Researcher: The target is an anti-sigma-factor antagonist from Halobacteria.

Target sequence: MTAADPAITRVFDVLVARFPSQPTDQAVDELRAAVLAEIEESNPNGVVLDISGVNTLDSFFARVIAETAAMVELMGGTAIVAGMRPSVAITAAELGFDLGGVETARDTDHALSQLGVRAAEETRNE

Starting minibinder: GVLKQEEFEFDYFDFATGRDKTTKVKESILEATDDYVIVAMSGLITDKNGNEFNSDSFTVKVKRKQYDELKAGVKDPEDAVVLFIQLKNIAKRQ

A model of the two together, with the target as the first chain:
Amino acid sequence: MTAADPAITRVFDVLVARFPSQPTDQAVDELRAAVLAEIEESNPNGVVLDISGVNTLDSFFARVIAETAAMVELMGGTAIVAGMRPSVAITAAELGFDLGGVETARDTDHALSQLGVRAAEETRNE
Amino acid sequence: GVLKQEEFEFDYFDFATGRDKTTKVKESILEATDDYVIVAMSGLITDKNGNEFNSDSFTVKVKRKQYDELKAGVKDPEDAVVLFIQLKNIAKRQ
């Protein structure tokens, strides 16, 4: 039995979309469509595009990331790309693209922190 | 003035092009306060023949907490390329 779930999960009011390590163009496009559909349904405050599993970057994948981030921003949310590996960063630098100026974070935990997932954090005077 | 400067360099084989390449990243801290850092980045990729494959440079003002979190991810020279791309995306949003 395969537990190949959709790569989209929810952490409080933030969506986390996990990209596969060697995605086909179709798989990337399907994930983009699923992310956008979930955003319309649940109106999250932010979206984390987790690419920590990604070993290979190409121009189509980079464009999908940038377009997805742009659509999130247009809908009033914040998109963050998390977990970029050195191999992906090297390819991005070689191909001359910058992922559309999308906000980045070291990993998903830091991305969630940047989006305020720890909402209702209590402040104590000492 | 430059408060702190670091250079990162590594060689690699690019299987997609079949070329030996060298990446050099230079990070220069121009100003640092409790609230923000101003950092200048330059990056250069060359092949084994010395041909310039790509180059870029930029300066960006980054919230201190964000800079510290990104910089903490730099463990090996290759991680400096990740930092370069991350800071470039921040710069482009400004």

All structures and outcomes here are predicted rather than measured, so real binding may differ.

The first mutant is Lys21Val, in the binder's second strand, where the lysine forms a salt bridge with target Glu94. What happens?

Modeller: It ranks lower, and the binder cannot be placed reliably on the target. In this setting, the positive charge may be needed to balance nearby acidic groups. Lys21 stays.

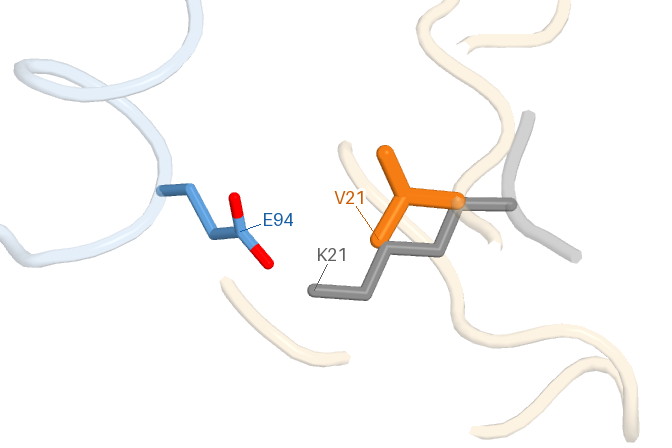
Lys21Val beside target Glu94, with the old side chain gray, the new one orange and target residues blue. Dashes in these pictures mark polar contacts in a single prediction; the discussion ignores those that don't recur across predictions.

Researcher: What about Lys21Tyr with Arg93Lys? Binder Arg93, in the second helix, pairs with target Glu73 and Glu103.

Modeller: The pair is predicted to be deleterious, again with no trustworthy bound structure. Salt bridges may suffer at both sites, but the two effects cannot be separated.

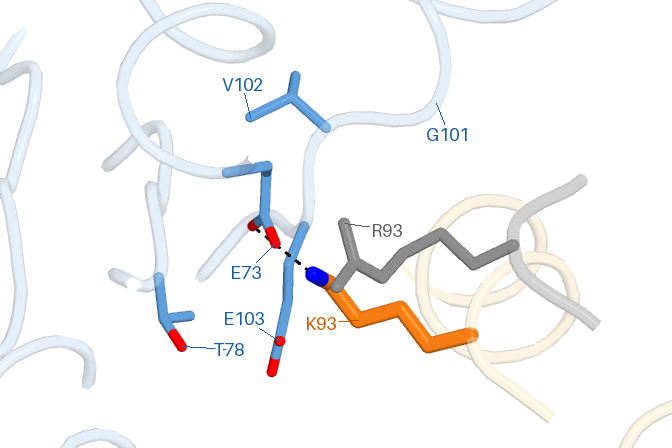
Arg93Lys with target Glu73, Glu103 and nearby residues.

Researcher: Asp14Ser changes a first-strand aspartate lying close to target Glu94. How does it fare?

Modeller: It ranks far higher and becomes the baseline. Serine hydrogen-bonds to Glu94, although binder Lys21 loses its salt bridge there. Replacing repulsion between two negative charges with a hydrogen bond probably explains the gain.

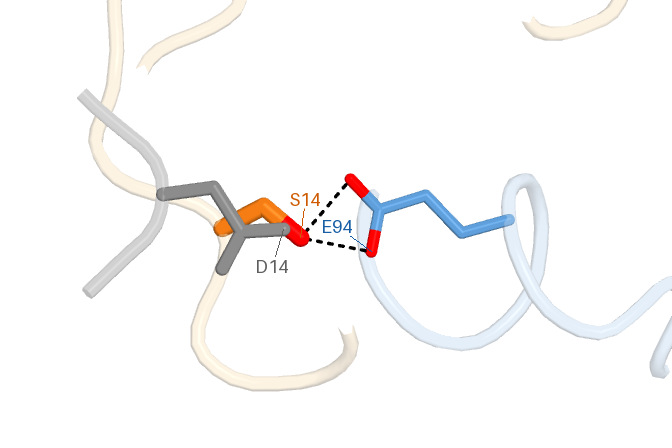
Asp14Ser beside target Glu94.

Researcher: And Ala72Ser, in the first helix, where alanine only grazes target Arg106?

Modeller: It is predicted to be neutral and is not kept. Serine hydrogen-bonds to Arg106, but that may merely replace bonds both groups would make with water.

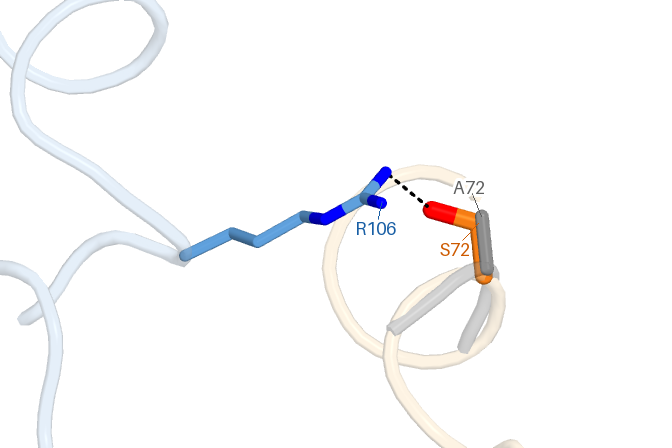
Ala72Ser beside target Arg106.

Researcher: Next come Val81Ala and Ile85Met, in the second helix. The valine rests on target Ala89 and Ile90, the isoleucine on target Met84, Ala89 and Ala93.

Modeller: Together they are predicted to be harmful. Alanine hardly reaches the valine's partners, methionine shifts to target Ala92 and Ala93, and binder Ile45 and Val82 lose some packing. The original branched side chains seem to fit this nonpolar patch better, though neither substitution is tested alone.

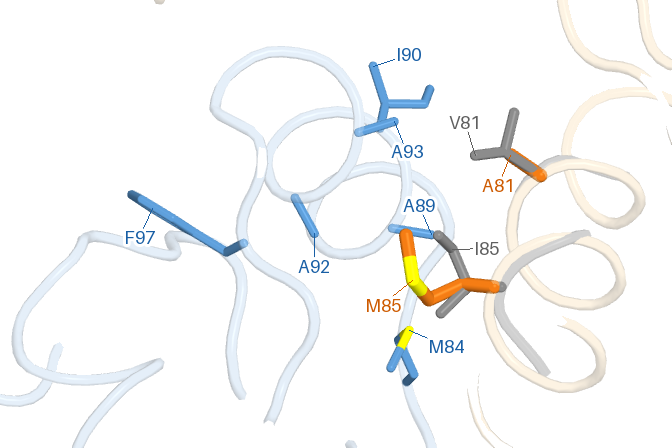
Ile85Met and Val81Ala with target residues including Met84, Ala89, Ile90 and Ala93.

Researcher: What does Asn54Tyr do? This fourth-strand asparagine hydrogen-bonds to the backbone of target Ala93.

Modeller: The mutant ranks far lower. Tyrosine lies against Ala93 without that bond, and binder Ile45 and Ile85 lose their packing on the same residue. The ring probably crowds its neighbours out.

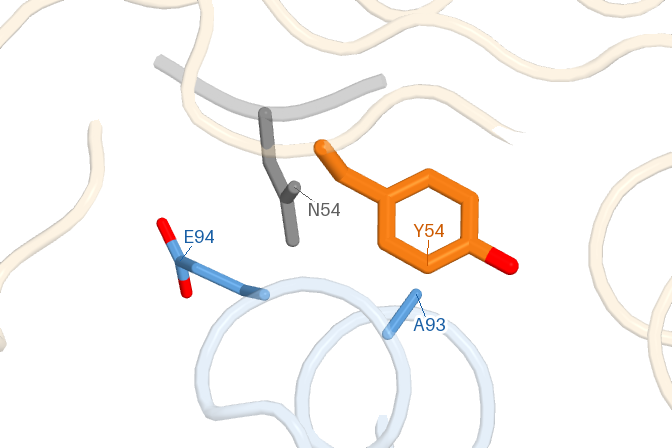
Asn54Tyr with target Ala93 and Glu94.

Researcher: Suppose Val81Ala comes with Gln66Arg. The glutamine, in the first helix, just brushes target Glu103, Thr104 and Gln114.

Modeller: That combination is predicted to be neutral, so the baseline stands. Arginine hydrogen-bonds to the Thr104 backbone, while binder Ala81 makes only glancing contacts. A gain at one site might cancel a loss at the other.

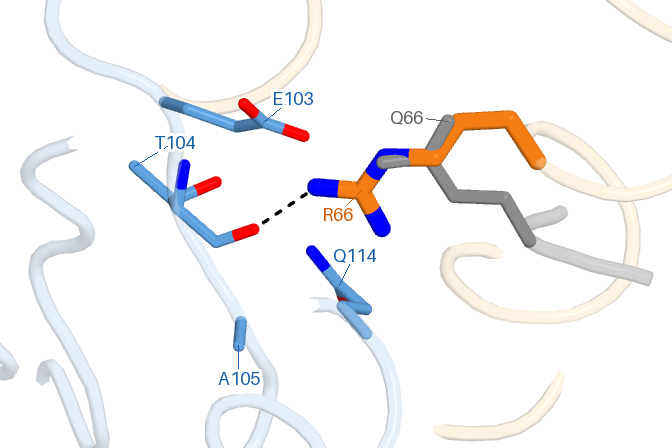
Gln66Arg with target Glu103, Thr104, Ala105 and Gln114.

Researcher: In the same helix, Glu69Asn replaces a glutamate lying against target His110. What is the result?

Modeller: It ranks lower. Asparagine still lies against His110, so the contacts do not explain the drop.

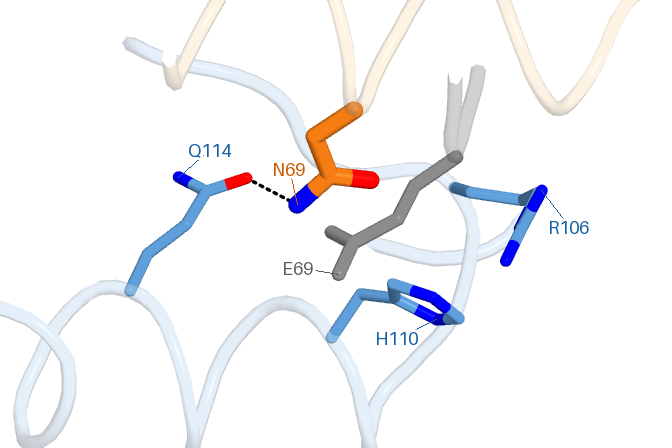
Glu69Asn with target Arg106, His110 and Gln114.

Researcher: How about Lys21Ile with Phe53Ile? Binder Lys21 now only skims target Glu94, while Phe53, in the fourth strand, presses against it.

Modeller: The pair is predicted to be beneficial, and both enter the baseline. Ile21 packs against Glu94 as Ile53 largely withdraws. Binder Tyr12 lets go of Glu94, but binder Thr17 hydrogen-bonds to it and binder Ala16 meets target Thr91. The loop carrying those two may be settling in better, though this mutant cannot show which substitution is responsible.

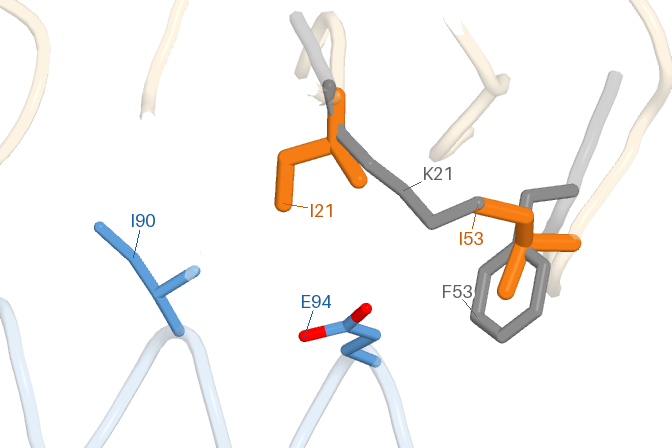
Lys21Ile and Phe53Ile with target Ile90 and Glu94.

Researcher: Now take Arg19His with Asn54Glu. Binder Arg19, in the second strand, forms a salt bridge with target Glu94, and Asn54 bonds to the backbone of target Ala93 and Glu94.

Modeller: This is predicted to be deleterious. Histidine finds no stable contact, and glutamate scarcely reaches Ala93 and Glu94. Either lost interaction could matter, as could the added negative charge near Glu94.

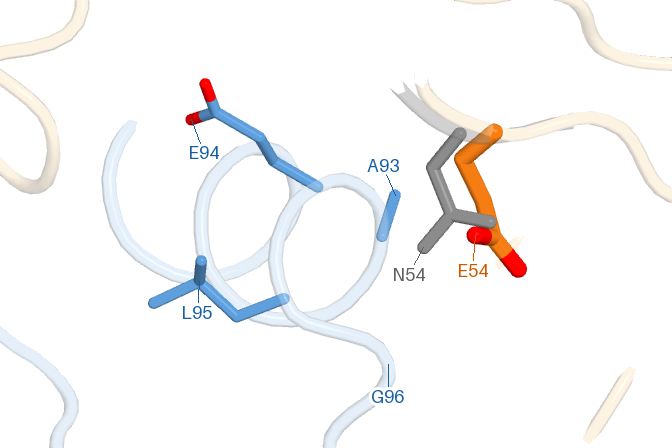
Asn54Glu with target Ala93, Glu94, Leu95 and Gly96.

Researcher: And Gln66Lys, replacing the glutamine that brushes target Glu103, Thr104 and Gln114?

Modeller: It is predicted to be helpful and joins the baseline. Lysine forms a salt bridge with Glu103 and hydrogen-bonds to Gln114 and the Thr104 backbone. Binder Glu69 and Leu70 also gain contacts with target Arg106 and Ala105, respectively. The charged tip probably anchors this helix. The earlier arginine shows no such bridge, though Val81Ala clouds that comparison.

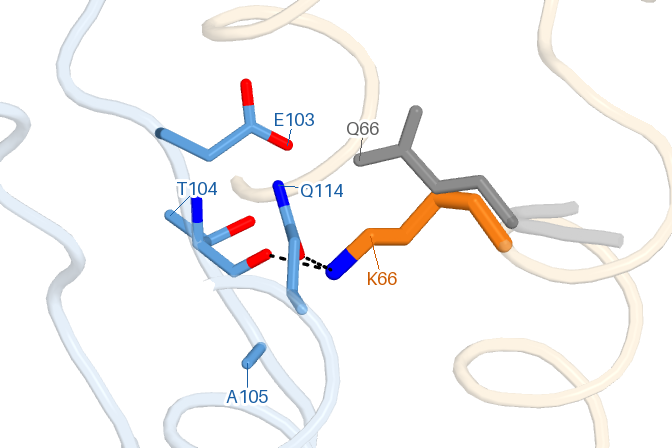
Gln66Lys with target Glu103, Thr104, Ala105 and Gln114.

Researcher: What of Asn89Ile, in the second helix? The asparagine sits against target Gly101 and Val102 and hydrogen-bonds to their backbone.

Modeller: It is predicted to be harmless, but is not carried forward. Isoleucine keeps only the packing on Gly101, and binder Arg93 loses its bridge to target Glu103. The contacts leave it unclear why these losses cost so little.

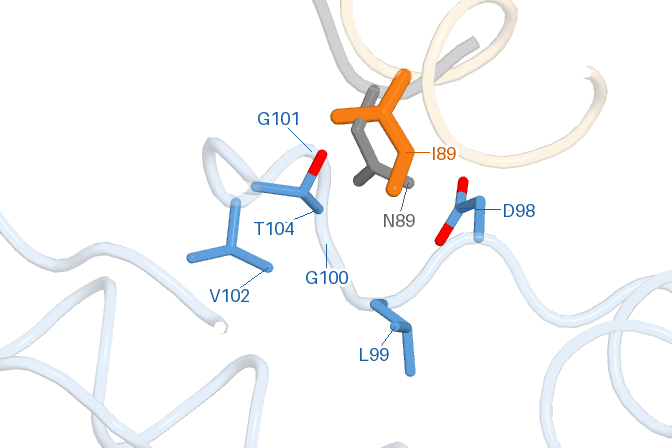
Asn89Ile beside the target loop containing Gly101 and Val102.

Researcher: Ile21Lys puts lysine back where isoleucine now leans on target Glu94. How does it rank?

Modeller: Lower, so Ile21 stays. The salt bridge returns, as do binder Tyr12's contacts with Glu94, but binder Thr17 loses its hold on target Glu94 and Leu95. This isolates position 21. With Asp14 gone, lysine may have no repulsion to offset, and an isoleucine that lets the loop engage appears more valuable.

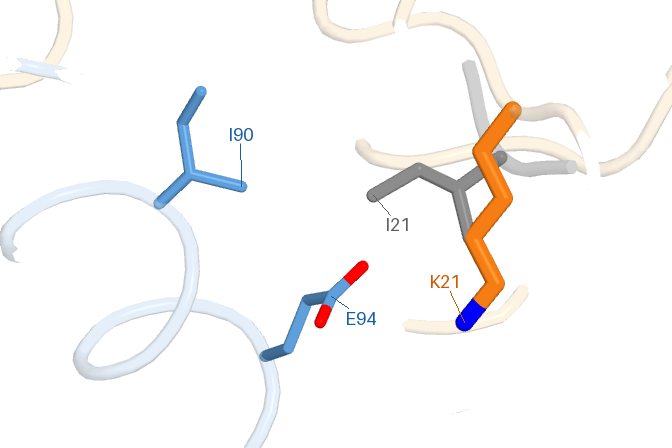
Ile21Lys with target Ile90 and Glu94.

Researcher: What if Asn54Arg accompanies Asn89Ile? Both asparagines bond to target backbone, the first at Ala93 and Glu94, the second at Gly101 and Val102.

Modeller: The mutant ranks about level with the baseline, which is retained. Arginine bonds to the backbone of target Glu94 and Leu95, and isoleucine again rests on Gly101. Unlike tyrosine or glutamate, arginine preserves backbone hydrogen bonding from position 54, which may be why it is tolerated.

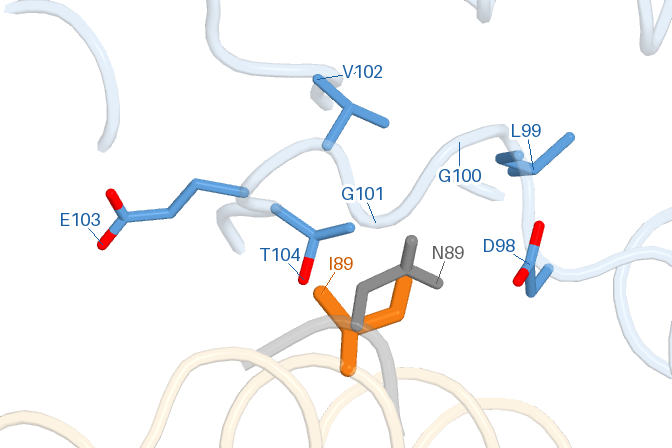
Asn89Ile with target Asp98 through Thr104.

Researcher: Consider Gly73Asp with Ile85His. The glycine, in the first helix, has faint contact with target Arg106, and the isoleucine covers target Met84, Ala89 and Ala93.

Modeller: They are predicted to be strongly deleterious. Aspartate gains a salt bridge with Arg106, and histidine bonds to the Ala89 backbone but leaves Met84. Binder Asn54, Lys66 and Glu69 each lose hydrogen bonding to target backbone. A polar ring on the nonpolar patch may unsettle the wider interface, although the aspartate could share the blame.

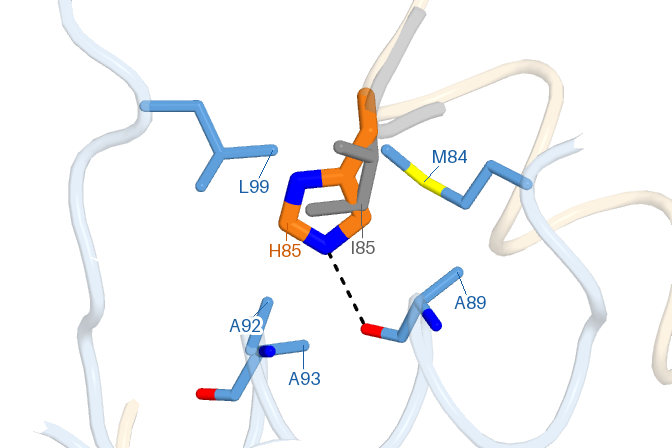
Ile85His with target Met84, Ala89, Ala92, Ala93 and Leu99.

Researcher: And Val82Trp, in the second helix, where valine nestles against target Pro86 and Ala89?

Modeller: It is predicted to be harmful. Tryptophan keeps both partners, reaches target Met84 and Arg106, and bonds to the Met84 backbone. However, binder Leu70, Glu78 and Val81 each lose packing, which suggests that its bulk props the surfaces apart.

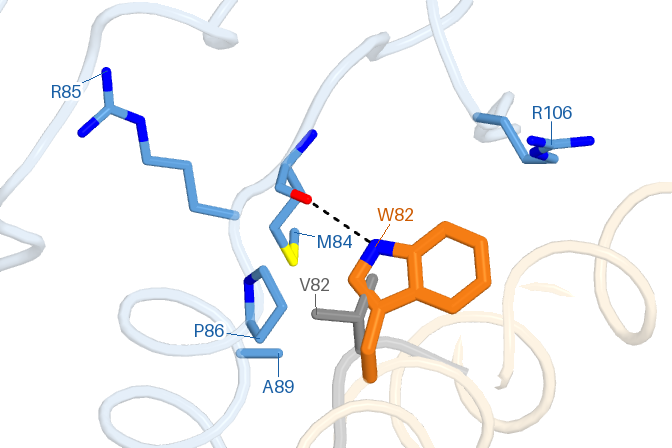
Val82Trp with target Met84, Arg85, Pro86, Ala89 and Arg106.

Researcher: Which design ranks highest overall?

Modeller: The one carrying Asp14Ser, Lys21Ile, Phe53Ile and Gln66Lys. It ranks far higher than the start, and its interface is predicted with confidence.

Its sequence is: GVLKQEEFEFDYFSFATGRDITTKVKESILEATDDYVIVAMSGLITDKNGNEINSDSFTVKVKRKKYDELKAGVKDPEDAVVLFIQLKNIAKRQ

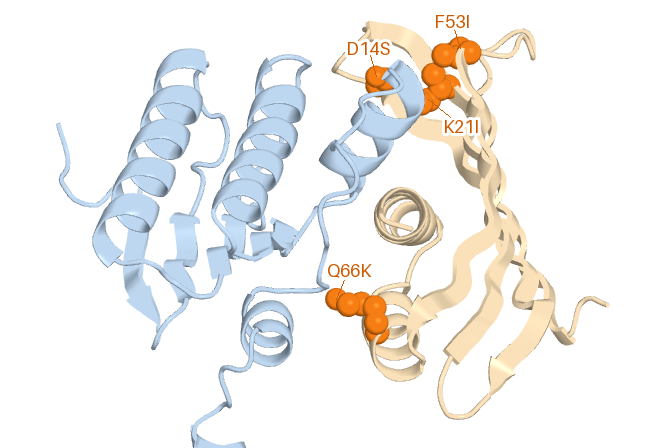
The final complex, with the target pale blue, the binder pale orange and side chains that differ from the start as orange spheres.

Researcher: What does this target want from a binder?

Modeller: Around target Glu94, the predictions favor a small, uncharged hydrogen-bonding residue at binder position 14 and, with that in place, isoleucine at 21, alongside the polar contacts of Thr17 and Arg19. Position 54 appears to need a donor that reaches the target backbone, such as asparagine.

On the nonpolar patch around target Ala89, they favor compact, branched side chains: binder Val81, Val82 and Ile85. Near target Glu103 they favor lysine at 66, with binder Arg93 also supplying salt bridges, and beside target His110 they prefer glutamate to asparagine at 69. Binder positions 72 and 89 tolerate the substitutions tried.

They argue against negative charge near target Glu94 and large rings at binder positions 54, 82 and probably 85, where new contacts come at the expense of neighbouring ones.